The target is a sensor histidine kinase from Holdemanella, possibly a single domain of it: MKYNVGKNKNRDVYIDECIDLVDHLTKNIQQILSEYSIENLKDDEEVVQIKDILSSVLEKYDVLIHQKELRIQNDLKNETMYIGKAALNIILSNLISNAINYTHEKDTIHIGIEQGYFFIQNKQDPTQSKGNGLGLYIVRNLLDNYKMKYETIEGEKFIFEIKLK

The starting design is an 85-residue minibinder: SPMGKLRETKALLQAARANEVTITGVADEARDLFKETVEEMKATLRERLSGSRLARALARIEKNFGDGQLNKFATALQKAVDAEN

Predicted complex (target, then binder):
């Protein structure tokens, strides 16, 4: 038997808010489980060639990079990082995903080394919607775990830097 | 499972939305299921992850599903109950 109560408009609005919150939680849990089930990672530190991991990450995003007609300026040579390979894959995947999302179509993502710092940078598109910051949160937590220094610089360009050694 | 608890929570809210039950009558269970989902998600992560991966995933849960989100749900739920009465 259905209950027909008064003030249905306000009640219905608040019930709909509850349903929206449940849907939001469902989506976020699915995203977290998907991200971690893909990697199945452990903390194993080794000397890793940054360009090798970056190449596999860029291949993963190749379709999106081409759809947005982005240019990738990759100045890496043989620079290394003492870190877990899987951790670096997660770090670079999140940094590249952010750069793809916030760079103007047909513009450049620049990756390189400057004065002992690894960097990824792009000119920011002020018209693009901003994410919730979850990717950078993951990156910072991983780098903190490895006791590495990093900095985010925001202005005309967005720059993420990691101090090598 | 946390996904099962979320489906059950949504089903209770949808039944109240359709006037099949009162929101007052299901509010406590909906709130408890929402809270239990967060705890069951943490338990699931502890089973599947370890070390620094686990610590990061739990920190993400606290950032995205901590007291702020639980309070938001509880507040909206109480407003629905108040509007019904």
């Amino acid at each position: 038997m259905k209950y027909n109560v008064g003030k249905n408009k306000n009640r219905d609005v608040y019930i709909d808010e509850c349903i929206d919150l449940v849907d939001h939680l469902t989506k976020n849990i699915q995203q977290i489980l998907s991200e971690y089930s893909i990697e199945n990672l452990k903390d194993d530190e080794e000397v890793v060639q940054i360009k090798d991991i970056l190449s596999s990450v860029l291949e993963k995003y190749d379709v999106l990079i081409h759809q947005k007609e982005l240019r990738i300026q990759n100045d890496l040579k043989n620079e290394t990082m003492y870190i877990g390979k899987a951790a670096l894959n997660i770090i670079l995947s999140n940094l590249i995903s952010n750069a793809i999302n916030y760079t103007h179509e047909k513009d450049t993502i620049h990756i390189g080394i400057e004065q002992g710092y690894f960097f990824i940078q792009n000119k920011q598109d002020p018209t693009q919607s901003k994410g919730n910051g979850l990717g950078l949160y993951i990156v910072r937590n991983l780098l903190d775990n490895y006791k590495m220094k990093y900095e985010t610089i925001e202005g005309e360009k967005f720059i993420f830097e990691i101090k090598l050694k | 499972s946390p996904m099962g608890k979320l489906r059950e929570t949504k089903a209770l809210l949808q039944a109240a939305r359709a006037n099949e039950v009162t929101i007052t009558g299901v509010a406590d269970e909906a709130r408890d299921l929402f809270k239990e989902t967060v705890e069951e998600m943490k338990a699931t992560l502890r089973e599947r992850l370890s070390g620094s991966r686990l610590a990061r995933a739990l920190a993400r849960i606290e950032k995205n599903f901590g007291d702020g989100q639980l309070n938001k749900f509880a507040t909206a739920l109480q407003k629905a109950v108040d509007a019904e009465n």

The site is largely helical. Binder L6, L13, F34, M41, F65 and F73 cover a nonpolar stripe formed by target C18, I19, L21, V22, L25, I29, I32 and L33. At one end, binder L49 meets target Y36. Toward the other, binder K10, R17 and E84 form salt bridges with target D23, D12/D16 and R11, respectively.

All structures and effects here come from computer prediction, and real binding may differ. Each mutant is built on, and compared with, the best design so far, called the incumbent.

## Mutant 1: A55S

The A55S variant is predicted to bind the target about as well as the incumbent. Position 55, in binder helix 3, has no lasting contact with the target as alanine or serine, so the added hydroxyl finds no partner there. The substitution is not kept.

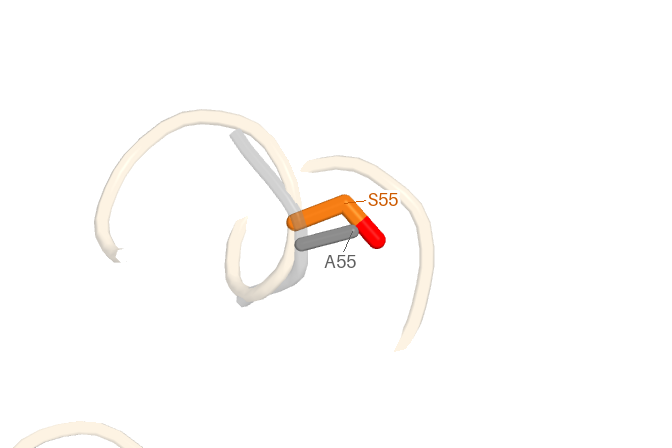
A55S with no target residue near enough to draw, in the close-up colors of gray for the old side chain, orange for the new and blue for target residues. Here and below, any dashes link polar atoms that lie close in one sampled model; only those that persist from model to model count as bonds in the text.

## Mutant 2: N19G and T22S

Predicted affinity class for N19G with T22S: unaltered. Both lie in the loop after binder helix 1. Glycine gives up the hydrogen bond from N19 to target R11, while S22 touches target Y3, which threonine did not. The binder also repositions, and the backbone of its A83 forms a hydrogen bond with target N8. These gains may offset the loss. Neither substitution is retained.

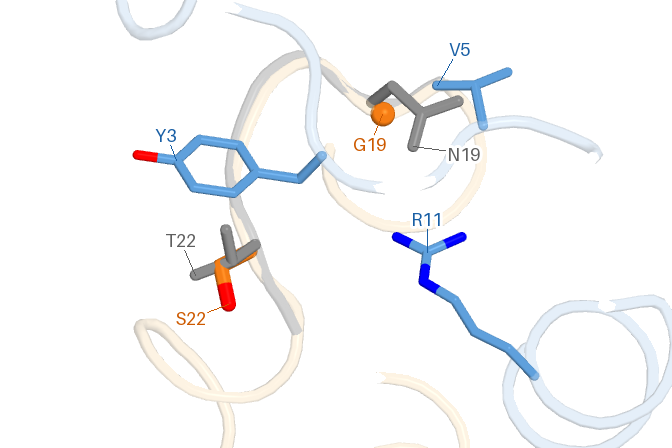
N19G and T22S beside target Y3, V5 and R11.

## Mutant 3: S52D and A80V

When S52D and A80V are modeled together, the complex is destabilized. Loop position 52 is out of contact before and after. In helix 3, A80 rests against target Y14, and valine reaches I15 as well. However, the binder moves, and its M3, F34 and A83 lose touch with target T26, V22 and N10, respectively. The branched valine may crowd a close fit, although the new negative charge at 52 could also be responsible. Both are discarded.

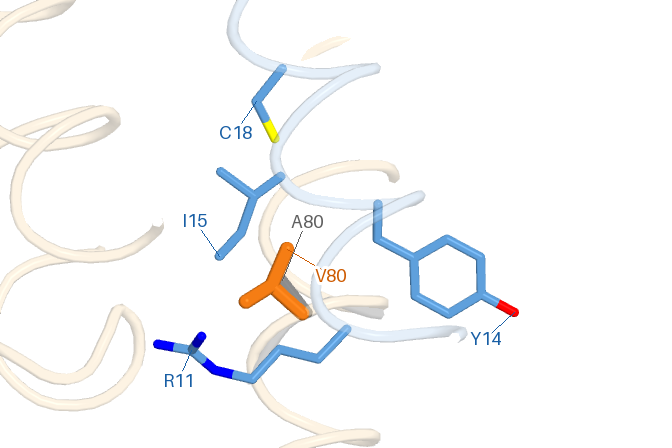
A80V with target R11, Y14, I15 and C18.

## Mutant 4: P2M and E62I

The predicted outcome of P2M with E62I is a gain in binding. Neither original residue engages the target. Now M2, at the start of helix 1, lies against target I29 and L33, and I62, in helix 3, spans target I32 and I138. Nonpolar side chains plausibly suit these surfaces because they shield them from water without burying a charge.

The binder settles into a new position, giving up the contacts of A57 with target Y36 and of R60 with target I32. Its S52 gains a hydrogen bond to the backbone of target L41, and its L54 reaches target D43. The credit cannot be divided between the substitutions, and both enter the new incumbent.

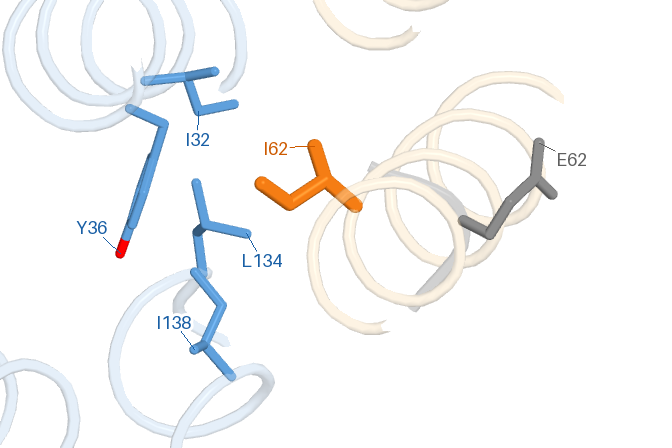
E62I among target I32, Y36, L134 and I138.

## Mutant 5: L49F

The L49F variant is predicted to bind more avidly than the incumbent. In the loop between binder helices 2 and 3, leucine and phenylalanine both lean on target Y36. Nearby, binder L54 gains target I90, while binder L45 loosens from target I32. A side chain with longer reach may seat this loop better, but the contacts explain the gain only in part. L49F is carried forward.

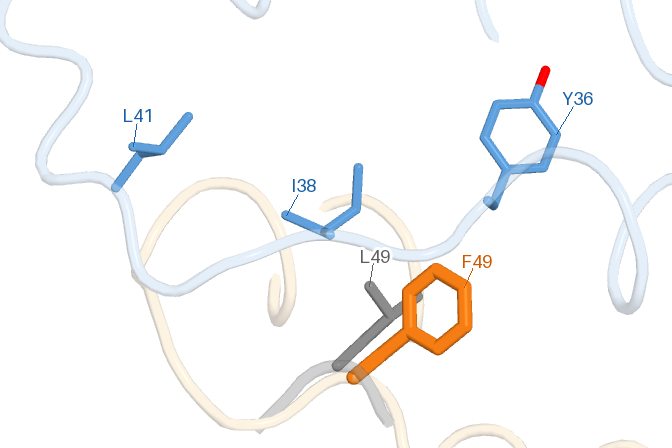
L49F near target Y36, I38 and L41.

## Mutant 6: L54I and A83L

Expected affinity class for L54I with A83L: unchanged. Near the start of helix 3, L54 nestles against target D43, A86, A87 and I90, and isoleucine keeps all but A86. Near the other end, leucine at 83 meets the same target N10, R11 and Y14 as alanine. The first substitution preserves nonpolar character and the second adds bulk without new partners, which may explain the tie. The incumbent stands.

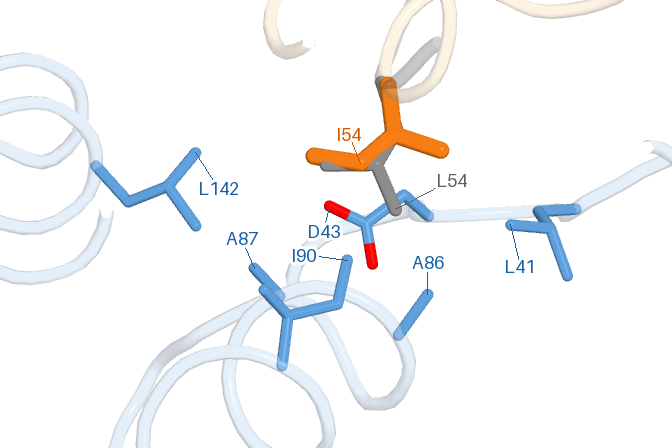
L54I surrounded by target L41, D43, A86, A87, I90 and L142.

## Mutant 7: F73Y and E84K

Modeling F73Y with E84K leaves the complex about as stable as before. In helix 3, F73 covers target C18, L21 and V22, and tyrosine retains C18 and L21. Reversing the charge at 84, near the binder's C terminus, removes the salt bridge with target R11. The ring at 73 seems to tolerate a hydroxyl, and the salt bridge may contribute little. Neither substitution is adopted.

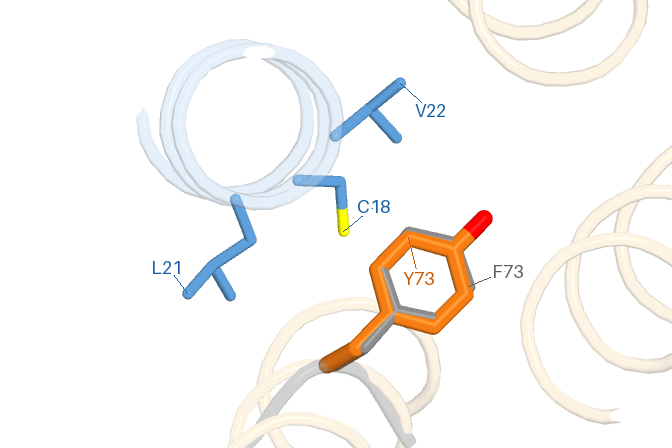
F73Y against target C18, L21 and V22.

## Mutant 8: Q69N

The computed outcome of Q69N is a loss of binding. Q69, in helix 3, only brushes target L21 and H24, and asparagine brushes L21 alone. The amide is preserved but sits one methylene closer to the backbone, so reach may matter here. Such light contacts do not fully account for the loss. Glutamine stays.

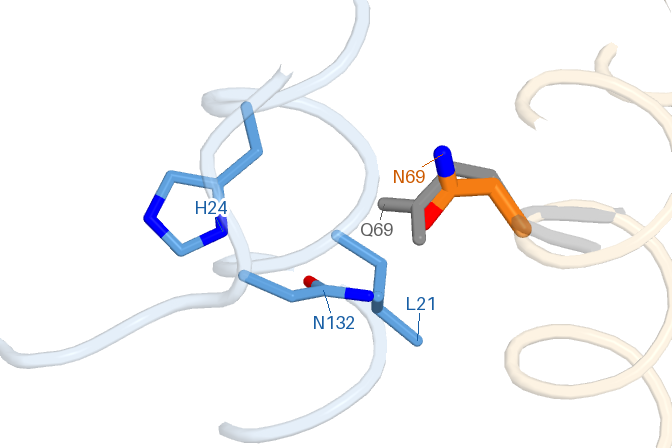
Q69N near target L21, H24 and N132.

## Mutant 9: V21I and L54K

The variant with V21I and L54K is expected to bind far less avidly than the incumbent. Loop residue 21 grazes target R11 as either valine or isoleucine. At 54, lysine forms a hydrogen bond to the backbone of target D43 but abandons the leucine's contacts with target A86, A87 and I90. Binder L58 also trades target L142 for I138.

A charged group is a poor match for this nonpolar patch, and isoleucine was tolerated here, so L54K is the likelier cause, though it is not tested alone. Both substitutions are dropped.

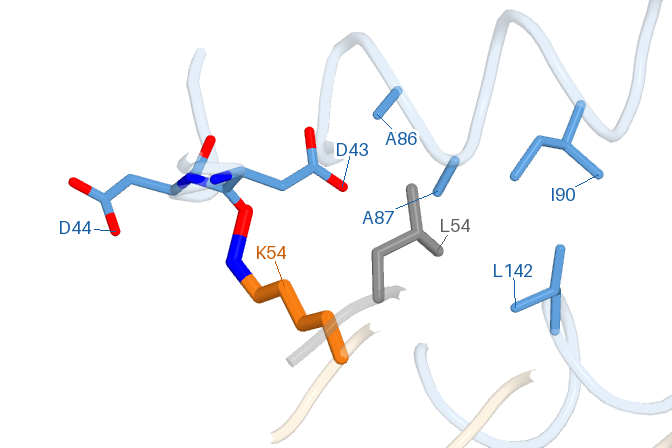
L54K with target D43, D44, A86, A87, I90 and L142.

## Mutant 10: L45I

Predicted affinity class for L45I: unaltered. In binder helix 2, leucine only skims target I32, whereas isoleucine makes firmer contact. Binder I62 already reaches that residue, so further coverage may add little. Leucine remains.

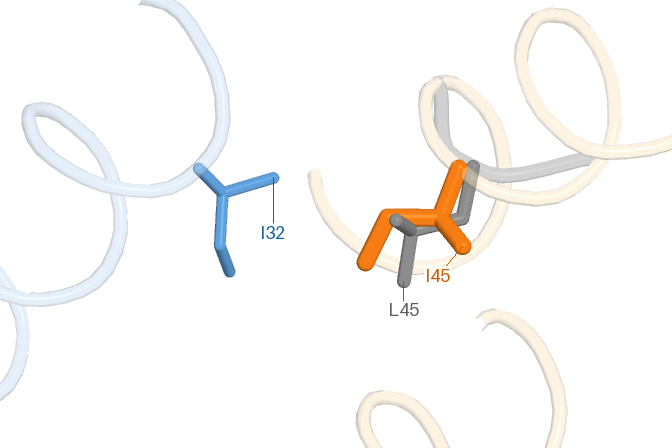
L45I next to target I32.

## Mutant 11: A16G and R48Q

When A16G and R48Q are modeled, the complex is essentially unaffected. Position 16, late in helix 1, forms a hydrogen bond to target R11 through its backbone, which glycine can do equally well. Position 48, at the end of helix 2, exchanges a glancing contact with target L33 for one with I38. Neither side chain appears to carry much of the interface, and the incumbent is unchanged.

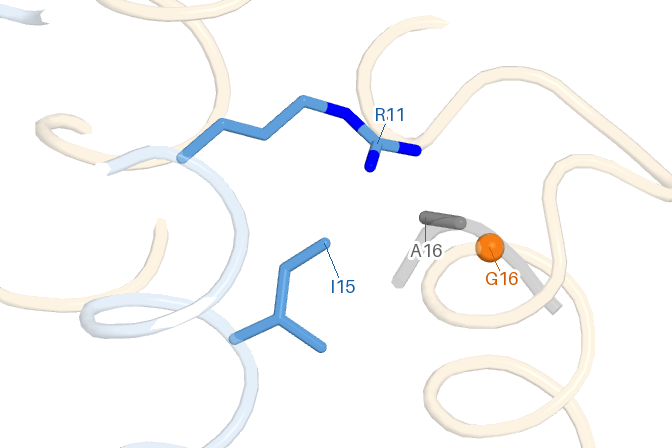
A16G beside target R11 and I15.

## Mutant 12: A57L and N64K

The expected outcome of A57L with N64K is a gain in binding. Both lie in helix 3, where A57 hardly reaches target N145 and N64 hardly reaches target Y137. Leucine now fits against target L142 and N145, and lysine lies against Y137, plausibly using the hydrocarbon part of its side chain. Binder L58 also gains target I90, and binder F49 gains target I32.

Longer side chains seem to close gaps along this flank, although their separate contributions are unknown. Both pass into the new incumbent.

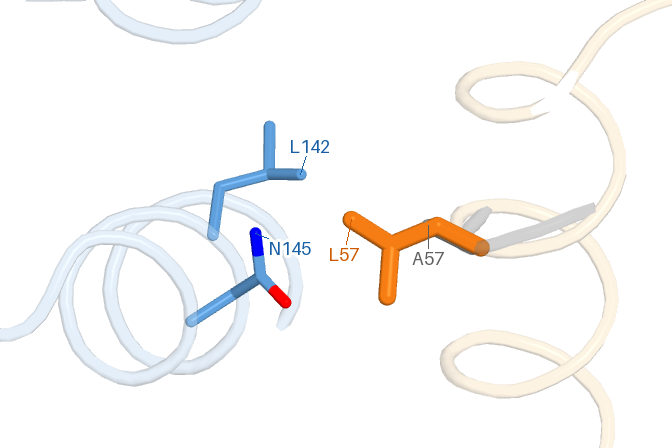
A57L with target L142 and N145.

## Mutant 13: T9Y and A16E

The variant with T9Y and A16E is predicted to bind much less avidly than the incumbent. Both are in helix 1. T9 touches target V22 and the backbone of A16 bonds to target R11, but neither replacement keeps a stable contact. The binder is displaced, with M2 and M3 leaving target I29 and L6 leaving target L25.

Tyrosine may be too large for its space, or glutamate may be unwelcome where alanine and glycine both fit, perhaps because target D12 and D16 are nearby. Either could unseat the helix. Neither is kept.

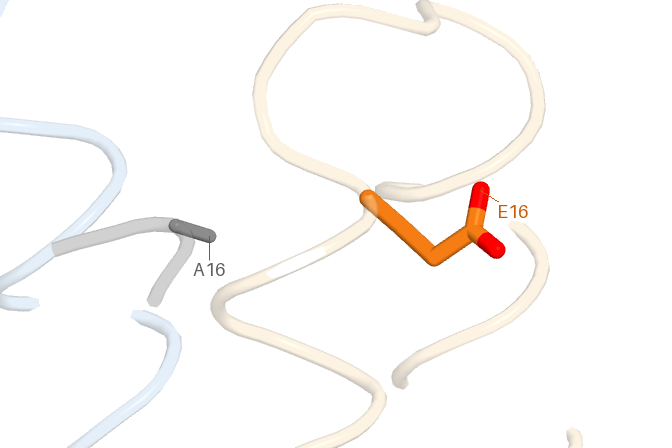
A16E, with no target residue close enough to be shown.

## Mutant 14: F49M and E84R

Computed affinity class for F49M with E84R: unchanged. Methionine at 49 exchanges the phenylalanine's contacts with target I32 and Y36 for one with I38, suggesting that a long, flexible nonpolar side chain can stand in for the ring. Arginine at 84 loses the salt bridge with target R11 and only grazes K7 and N8. Binder K64 gains a hydrogen bond to target N141, which may compensate. The incumbent stays.

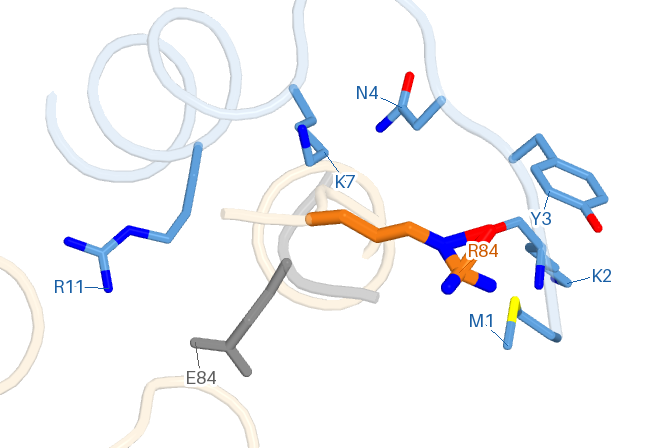
E84R near target M1, K2, Y3, N4, K7 and R11.

## Mutant 15: E84K

When E84K is modeled alone, the stability of the complex hardly changes. The salt bridge with target R11 disappears, leaving faint contacts with target N8, N10 and R11. This isolates what mutants 7 and 14 suggest: the ion pair is dispensable, perhaps because water competes for charges at the interface edge. E84 is retained.

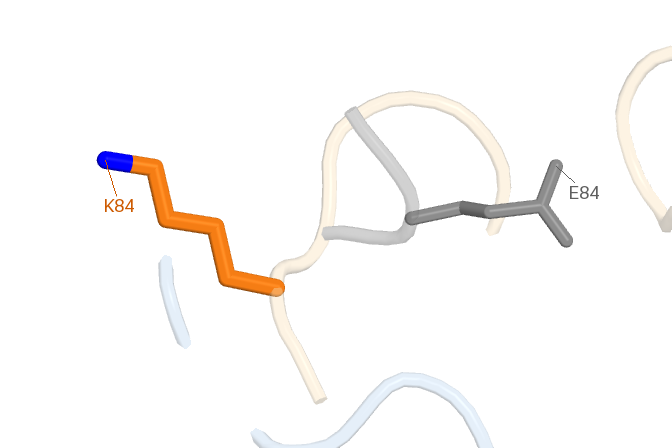
E84K, with no target residue within drawing range.

## What this target wants

The best design is mutant 12, which carries P2M, L49F, A57L, E62I and N64K. Its modeled interface is confident, and it is predicted to bind far better than the starting design.

Its sequence is: SMMGKLRETKALLQAARANEVTITGVADEARDLFKETVEEMKATLRERFSGSRLARLLARIIKKFGDGQLNKFATALQKAVDAEN

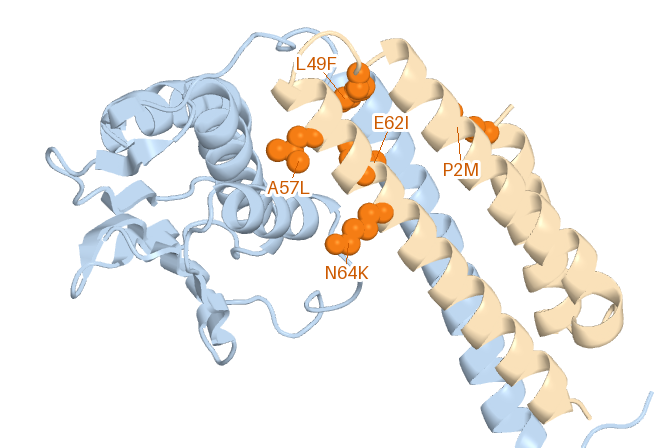
The final complex, with the target in pale blue, the binder in pale orange and side chains that differ from the start as orange spheres.

The predictions favor broad nonpolar coverage. Binder M2, M3, L6, L13, F34, M41 and F73 cover the target stripe from C18 to I32, and F49 extends this to Y36. Binder L54, L57, L58, I61 and I62 add a flank around target I90, I138 and L142, with K64 and F65 against target Y137. The gains come with longer or more hydrophobic side chains at 49 and at the pairs 2/62 and 57/64.

Among polar residues, the predictions favor glutamine over asparagine at 69, which forms a hydrogen bond to target N132 in the final model. Binder K10 and R17 keep their salt bridges with target D23, D12 and D16, though their importance is untested, whereas the charge at 84 can be reversed at little predicted cost.

The losses come mostly from paired substitutions, so the cautions are tentative. The predictions favor keeping 54 aliphatic and uncharged, keeping 9, 16 and 80 small, and avoiding new negative charge at 16 and 52.